Fitting a minibinder to the helices of FliJ

How can a small protein grip a helical surface where bulky tryptophans, small alanines and charged side chains lie close together? It has to cover the greasy parts without stranding polar groups away from water. The target here is the flagellar protein FliJ from Salipiger marinus, and the binder has 72 residues, with two helices joined by a loop. Every structure and binding outcome below comes from computation, and nothing has been measured.

Target sequence: MTGKTSDLGELRHITSLLRARALEDVRRERLEEDRLRAEQGEIDRMREAARSAAQAVSLQRLIGADTLWQGWLTSRRMEINRQMAMVRARQAHHLAVARLAFSRDEAVASLQSRERQARQSDAERQQAQKLEALLFLRRLQAVDQAETS

Starting binder: GDEDDDDDNEEEIENLEESIRILRNNLRDKRRFLRKLEREGRDEEGIDALEAYIEHVERELRRLERRLRRAQ

All changes are in the binder. Each mutant is made from, and compared with, the parent sequence, meaning the best design up to that point.

1. Do p.Ala52Leu and p.Arg63His together hurt or help predicted binding? Neither, so the parent sequence stays. In the second helix, Leu52 rests against target Ala65, which alanine only grazes. His63 keeps the arginine's contact with target Arg61 without setting one positive charge beside another. Both changes look chemically sensible, yet they bring no clear net benefit.

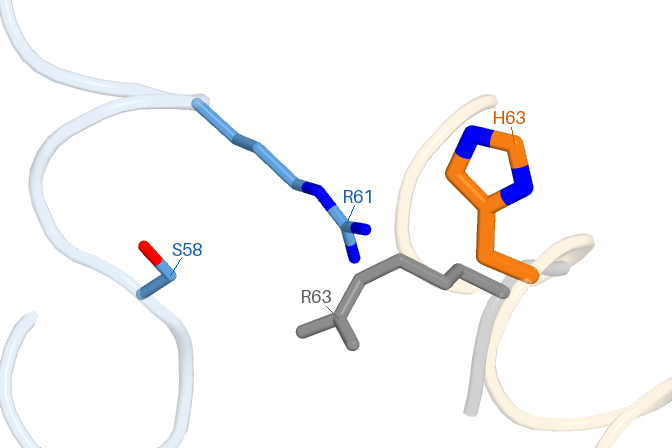
The p.Arg63His change near target Ser58 and Arg61, with the old side chain gray, the new one orange and target residues blue, as in all the close-ups. Here and below, any dashes link polar atoms that lie close in one sampled model; some don't hold up in repeat predictions, and the text doesn't count them.

2. Does the mutant with p.Leu23Ala and p.Ala49Gln lose or gain predicted affinity? It loses a great deal, and no reliable binding arrangement emerges. In the parent sequence, Leu23 of the first helix lies against target Val57, and Ala49 of the second against target Leu68 and Trp69. Trimming the leucine may weaken one hydrophobic contact, while glutamine may put an unsatisfied amide into the other.

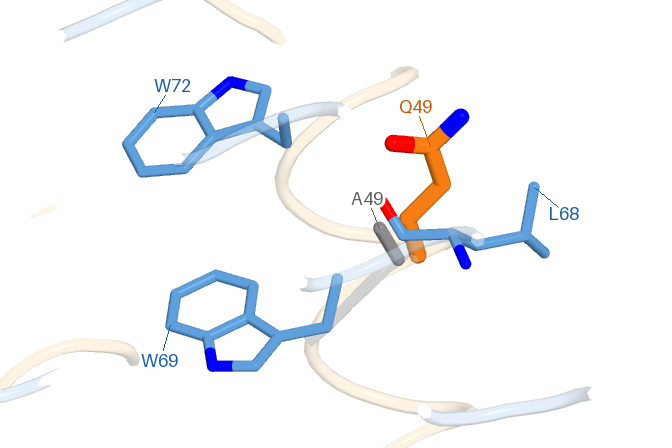
The p.Ala49Gln change, overlaid on the parent's pose, with target Leu68, Trp69 and Trp72.

3. What do p.Leu37Phe, p.Asp43Asn and p.Glu45Asn do to modelled affinity? They reduce it sharply, leaving the binder's placement uncertain. All three original residues meet target Trp72: Leu37 presses on it, Asp43 in the loop both touches it and hydrogen-bonds to it, and Glu45 brushes it. Asparagine is generally a weaker hydrogen-bond acceptor than aspartate, which may matter, though any of the changes could contribute.

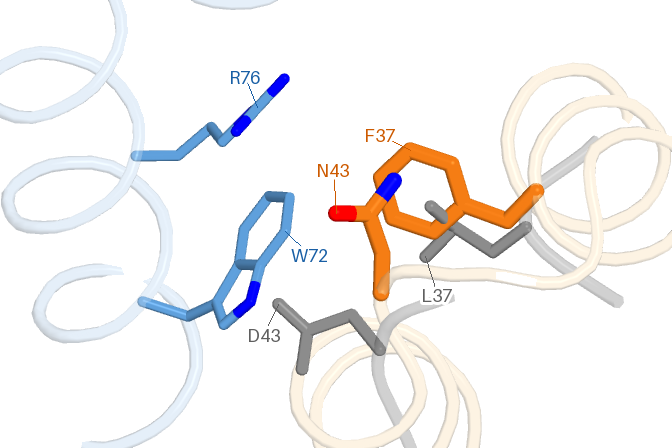
The p.Asp43Asn and p.Leu37Phe changes beside target Trp72 and Arg76.

4. Compared with the parent sequence, is binding expected to improve with p.Glu45Asp and p.Glu60Asp? No, it is expected to decline. Position 45 still just reaches target Trp72. Position 60 goes from skimming target Val57 and Arg61 to contacting Leu59 and forming a salt bridge with Arg61. The contacts do not explain the decline; one possibility is that aspartate, a poorer helix former than glutamate, unsettles the second helix.

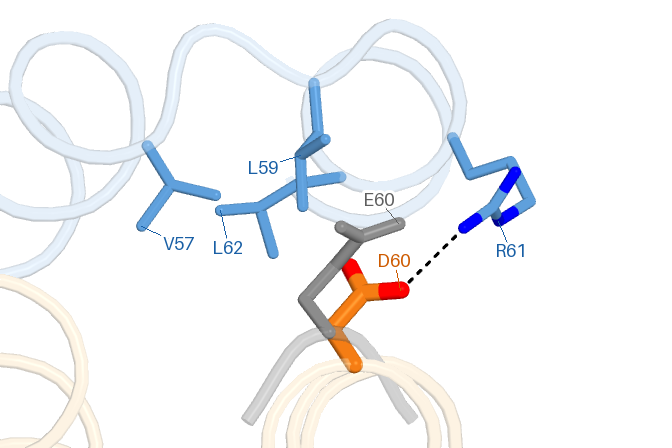
The p.Glu60Asp change with target Val57, Leu59, Arg61 and Leu62.

5. Do p.Phe33Leu, p.Leu37Phe and p.Leu64Phe hurt or help predicted binding? They hurt it. Phe33, in the first helix, spans target Glu42, Met46, Trp69 and Trp72, whereas leucine keeps only Met46 and Trp69. Phe37 reaches that methionine and both tryptophans, but the binder shifts: its Arg42 pairs with target Glu42, and its Asp43 no longer packs against Trp72. Phe64 loses the leucine's faint contact with target Val57. Moving the ring one turn along the helix seems not to replace the original fit.

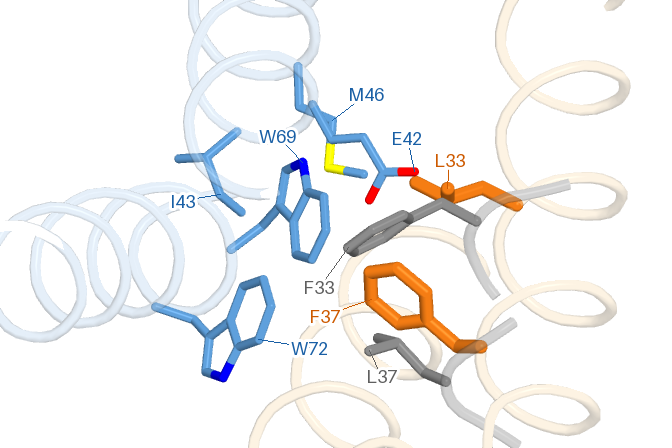
The p.Phe33Leu and p.Leu37Phe changes among target Glu42, Ile43, Met46, Trp69 and Trp72.

6. Is affinity predicted to be lost or gained with p.Phe33Tyr, p.Arg42Gln and p.Gly46Pro? Much is lost, and the model finds no convincing complex. Glutamine removes a loop charge that sits near target Arg35 and Arg76, which ought to ease repulsion. However, tyrosine adds a hydroxyl to the ring nestled by target Met46, and proline constrains the second helix where Gly46 skirts target Trp69 and Trp72. Either could outweigh that relief.

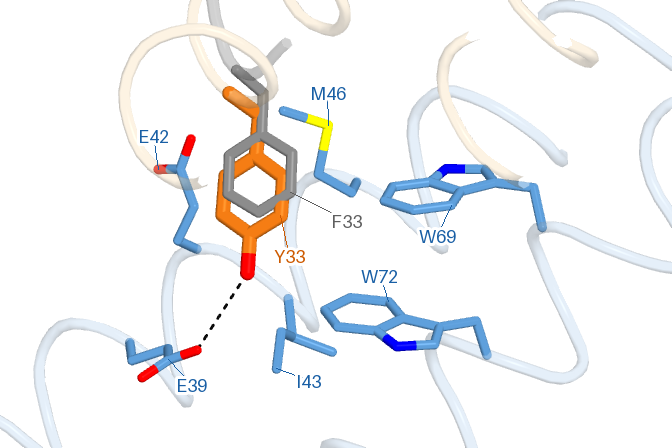
The p.Phe33Tyr change with target Glu42, Met46, Trp69, Trp72 and their neighbors.

7. What do p.Asn26Ala and p.Arg42Lys do to computed affinity? They reduce it. Asn26, in the first helix, sits against target Ala53, but alanine makes no lasting contact. Lys42 also has no steady partner, so the arginine's proximity to target Arg35 and Arg76 disappears. Binder Leu37 loses its hold on target Trp72 as well. The lost packing plausibly costs more than the reduced repulsion returns.

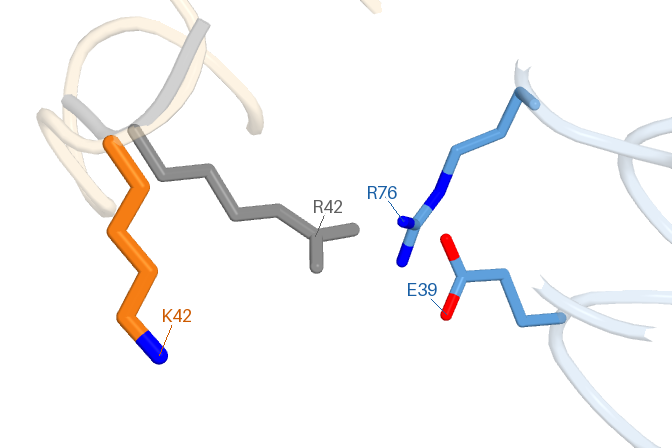
The p.Arg42Lys change near target Glu39 and Arg76.

8. Does the mutant with p.Phe33Tyr and p.Gly46Ala have better predicted binding than the parent sequence? No, it is far worse, with no dependable placement. The additions are just a hydroxyl and a methyl group, but both fall where the original residues meet target Trp69 and Trp72. There may be little spare room here, or no partner for the hydroxyl.

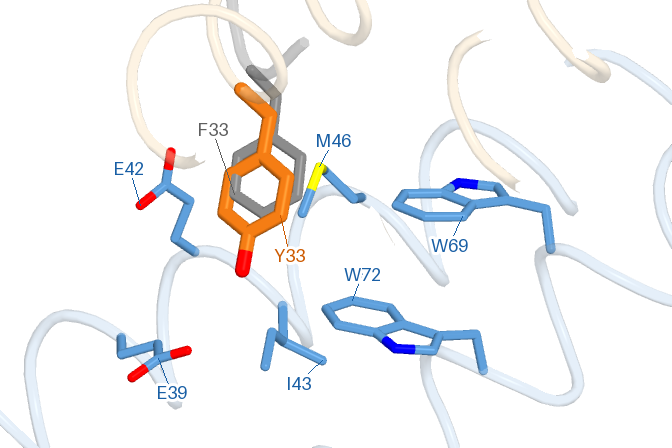
The p.Phe33Tyr change amid target Ile43, Met46, Trp69 and Trp72.

9. Are p.Phe33Tyr and p.Leu50Ala expected to hurt or help binding? They are expected to hurt badly, and the complex is no longer well defined. Phe33 and Leu50 converge on target Trp69 from different helices, and alanine removes much of the leucine's nonpolar surface. Tyr33 has now fared poorly with different companions, which casts suspicion on it without testing it alone.

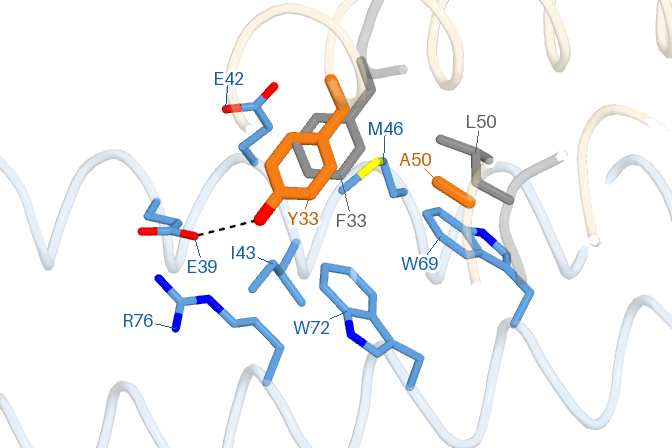
The p.Phe33Tyr and p.Leu50Ala changes around target Met46, Trp69 and Trp72.

10. Does the mutant with p.Asp43Glu, p.Tyr53Phe and p.Arg63Lys lose or gain modelled affinity? It loses heavily, and its position on the target is unresolved. Each change keeps the broad chemical class. Still, glutamate lengthens the side chain that hydrogen-bonds to target Trp72, phenylalanine drops the hydroxyl of a ring lying on target Asp66 and Trp69, and lysine reshapes the charge beside target Arg61. Exact geometry may count for more than resemblance.

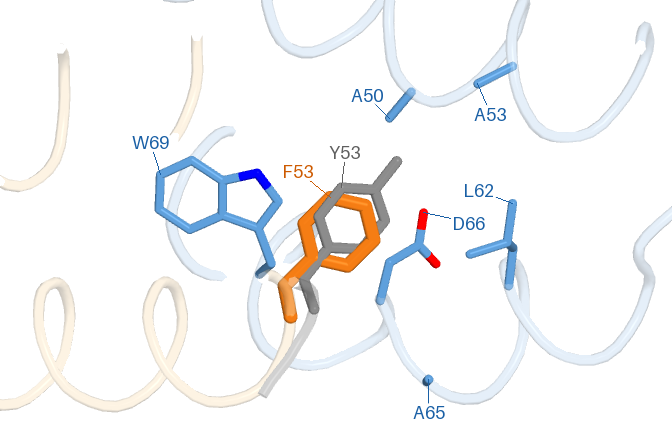
The p.Tyr53Phe change with target Leu62, Ala65, Asp66 and Trp69.

11. What do p.Phe33Gln and p.Arg42Lys do to predicted affinity? They reduce it greatly, and no trustworthy complex forms in the model. Glutamine offers a polar amide where phenylalanine covers target Met46, Trp69 and Trp72. Since mutant 7 also carries Lys42 and still docks, losing the ring is the likelier cause.

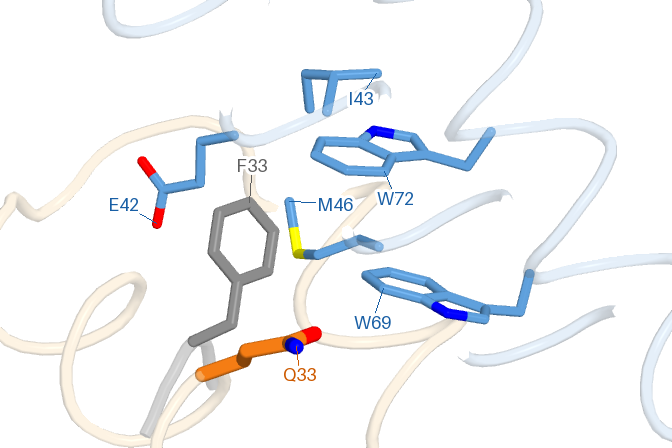
The p.Phe33Gln change facing target Glu42, Met46, Trp69 and Trp72.

12. Is computed binding improved by p.Gly46Leu, p.Leu50Ile and p.Glu60Asp? No, it falls steeply, and the binding mode becomes unclear. Leucine adds bulk where glycine passes the target tryptophans, and isoleucine moves the branch point of the side chain resting on target Trp69. Asp60, near target Arg61, is compatible with docking in mutant 4, so crowding at the tryptophans is a reasonable guess.

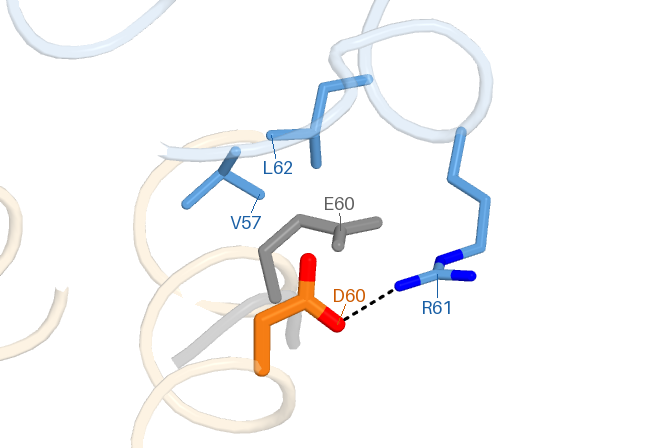
The p.Glu60Asp change beside target Val57, Arg61 and Leu62.

13. Do p.Asn26Gln, p.Phe33Glu and p.Glu60Tyr hurt or help predicted binding? They hurt it severely, with no credible docking. Glutamine lengthens the residue against target Ala53, and tyrosine replaces an acid near target Arg61. Glu33 is the most obvious suspect, because it would put a negative charge against the target's methionine and tryptophans, close to the similarly charged target Glu42.

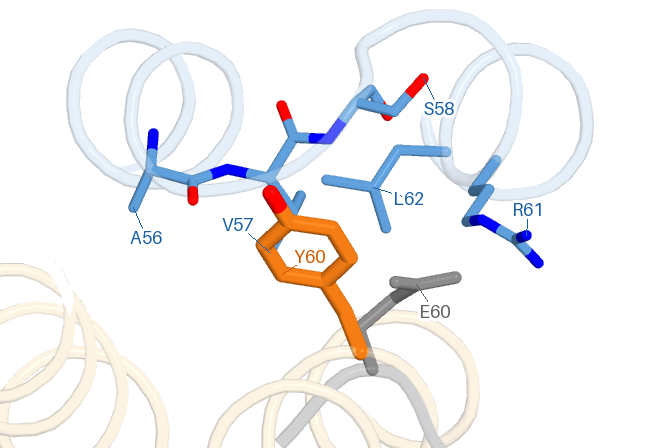
The p.Glu60Tyr change, overlaid on the parent's pose, with target Ala56, Val57, Arg61 and Leu62.

14. Does the mutant with p.Arg42Leu, p.Asp43Arg and p.Val57Ile lose or gain predicted affinity? It loses a large amount, and the model cannot place it with confidence. Ile57 slightly enlarges a residue at the edge of target Leu62. In the loop, the positive charge moves along by one position, displacing the aspartate. Arginine cannot accept a hydrogen bond from target Trp72 through its side chain, and target Arg76 may repel it.

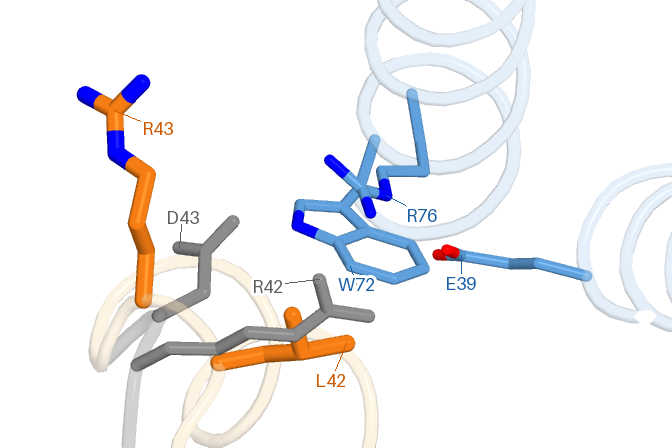
The p.Arg42Leu and p.Asp43Arg changes near target Glu39, Trp72 and Arg76.

15. What are p.Asp43Leu and p.Glu60Arg expected to do to affinity? They are expected to cut it drastically, again without a settled complex. Leucine could touch target Trp72, but its side chain cannot supply the aspartate's hydrogen bond. Arg60 brings a positive charge toward target Arg61. Both changes remove an acid from a plausible partner, and their effects cannot be separated.

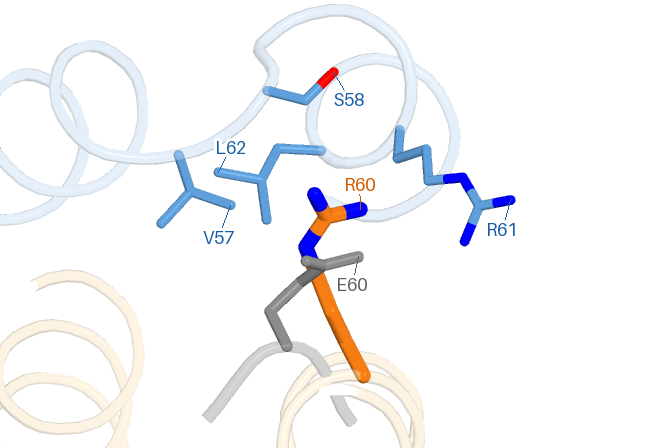
The p.Glu60Arg change with target Val57, Ser58, Arg61 and Leu62.

16. Compared with the parent sequence, do p.Leu23Ile and p.Tyr53Phe improve modelled binding? No, it declines, and the binder's placement is doubtful. Isoleucine alters the shape that meets target Val57, while phenylalanine keeps the ring by target Trp69 but offers nothing polar to target Asp66. Together with mutant 10, this suggests that the tyrosine hydroxyl is useful.

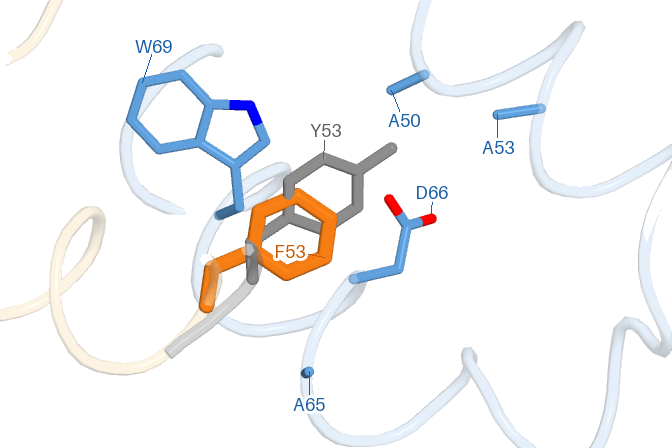
The p.Tyr53Phe change beside target Ala65, Asp66 and Trp69.

17. Do p.Asp29Leu, p.Ala49Ile and p.His56Lys hurt or help predicted binding? They help, and this mutant becomes the parent sequence. Leu29 replaces a charge near target Met46 and also brushes target Ala49. Ile49 keeps the alanine's contacts with target Leu68 and Trp69 and extends to Trp72. Lys56 only skims target Leu62 and Ala65, whereas histidine rests on Ala65. Binder Tyr53 now packs against both and hydrogen-bonds to target Asp66, although binder Lys30 loosens from target Trp69. Fuller nonpolar coverage may explain the gain, but no single change can claim it.

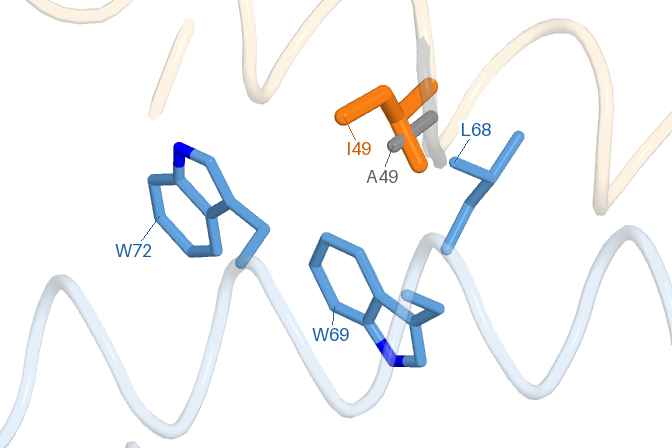
The p.Ala49Ile change against target Leu68, Trp69 and Trp72.

18. Does the mutant with p.Asn26Ala and p.Arg32Lys lose or gain computed affinity relative to this parent sequence? It loses affinity, so neither change is kept. Position 32 has no steady target contact with either side chain, while Ala26 gives up the asparagine's light contact with target Ala49 and Ala53. Binder Lys30 and Lys56 settle closer to target Trp69 and Ala65, respectively, without making up the loss. As in mutant 7, alanine may be too short at position 26.

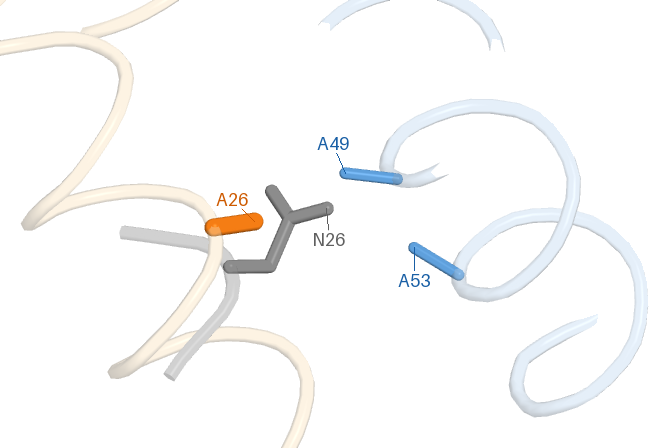
The p.Asn26Ala change opposite target Ala49 and Ala53.

19. What do p.Leu23Val and p.Lys30Ala do to predicted affinity? They raise it, and both are carried forward. Val23 trades firm contact with target Val57 for light contact with Ala53, Ala56 and Val57. Ala30 drops the lysine's faint contacts with target Met46 and Trp69. Meanwhile binder Ile22 gains target Ser52, and binder Asn26 packs against target Ala49 and hydrogen-bonds to the backbone of Ala50. Binder Ile49 eases off target Trp72, and binder Arg42 loses both a salt bridge with target Glu39 and its proximity to target Arg35. The smaller side chains may let the first helix seat more closely.

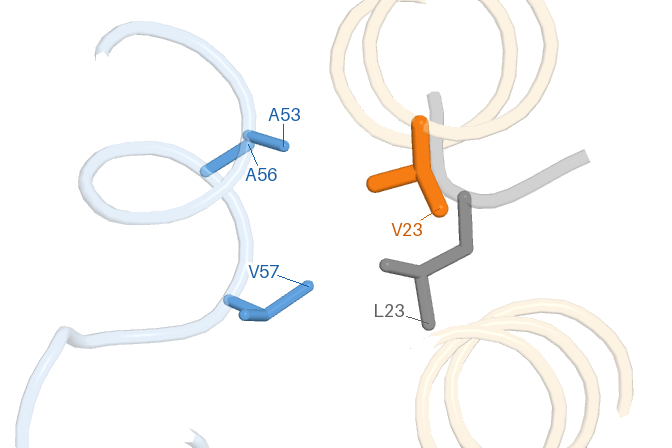
The p.Leu23Val change with target Ala53, Ala56 and Val57.

The best design overall is mutant 19, which carries p.Leu23Val, p.Asp29Leu, p.Lys30Ala, p.Ala49Ile and p.His56Lys. Its predicted binding is far better than that of the starting binder, and its interface is modelled with confidence.

Final binder: GDEDDDDDNEEEIENLEESIRIVRNNLRLARRFLRKLEREGRDEEGIDILEAYIEKVERELRRLERRLRRAQ

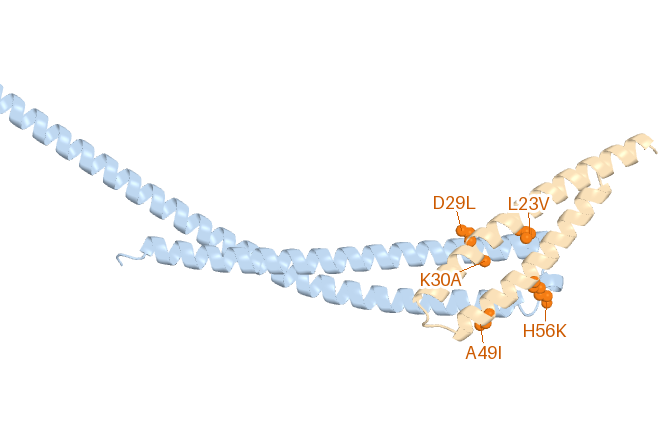
The whole final complex, with the target pale blue, the binder pale orange and side chains that differ from the start shown as orange spheres.

What, then, does this target want? Because every mutant combines changes, the preferences at single positions are inferences. The predictions favor a nonpolar cover over target Met46, Leu68, Trp69 and Trp72, supplied by binder Phe33, Leu37, Ile49 and Leu50, with glycine at binder position 46 leaving room. They also favor polar side chains placed to meet specific partners: binder Asp43 at target Trp72, Tyr53 by target Asp66, and Asn26 at the backbone of target Ala50.

Along the first helix, the favored design has compact Val23 and Ala30, with Ile22 on target Ser52 and Ala56 and Leu29 on target Arg45, while Lys36 forms a salt bridge with target Glu42. In the second, Lys56 lies on target Leu62 and Ala65, Glu60 on Val57 and Arg61, and Leu64 on Val57.

The predictions disfavor polar or smaller replacements for binder Phe33, a polar side chain at 49, added bulk at 46, alanine at 26, and the replacements tried for Asp43, Leu50 and Tyr53. They give little reason to trade packing for tidier charges, since mutants that add a salt bridge or remove a like-charge pairing can still fare no better, or worse.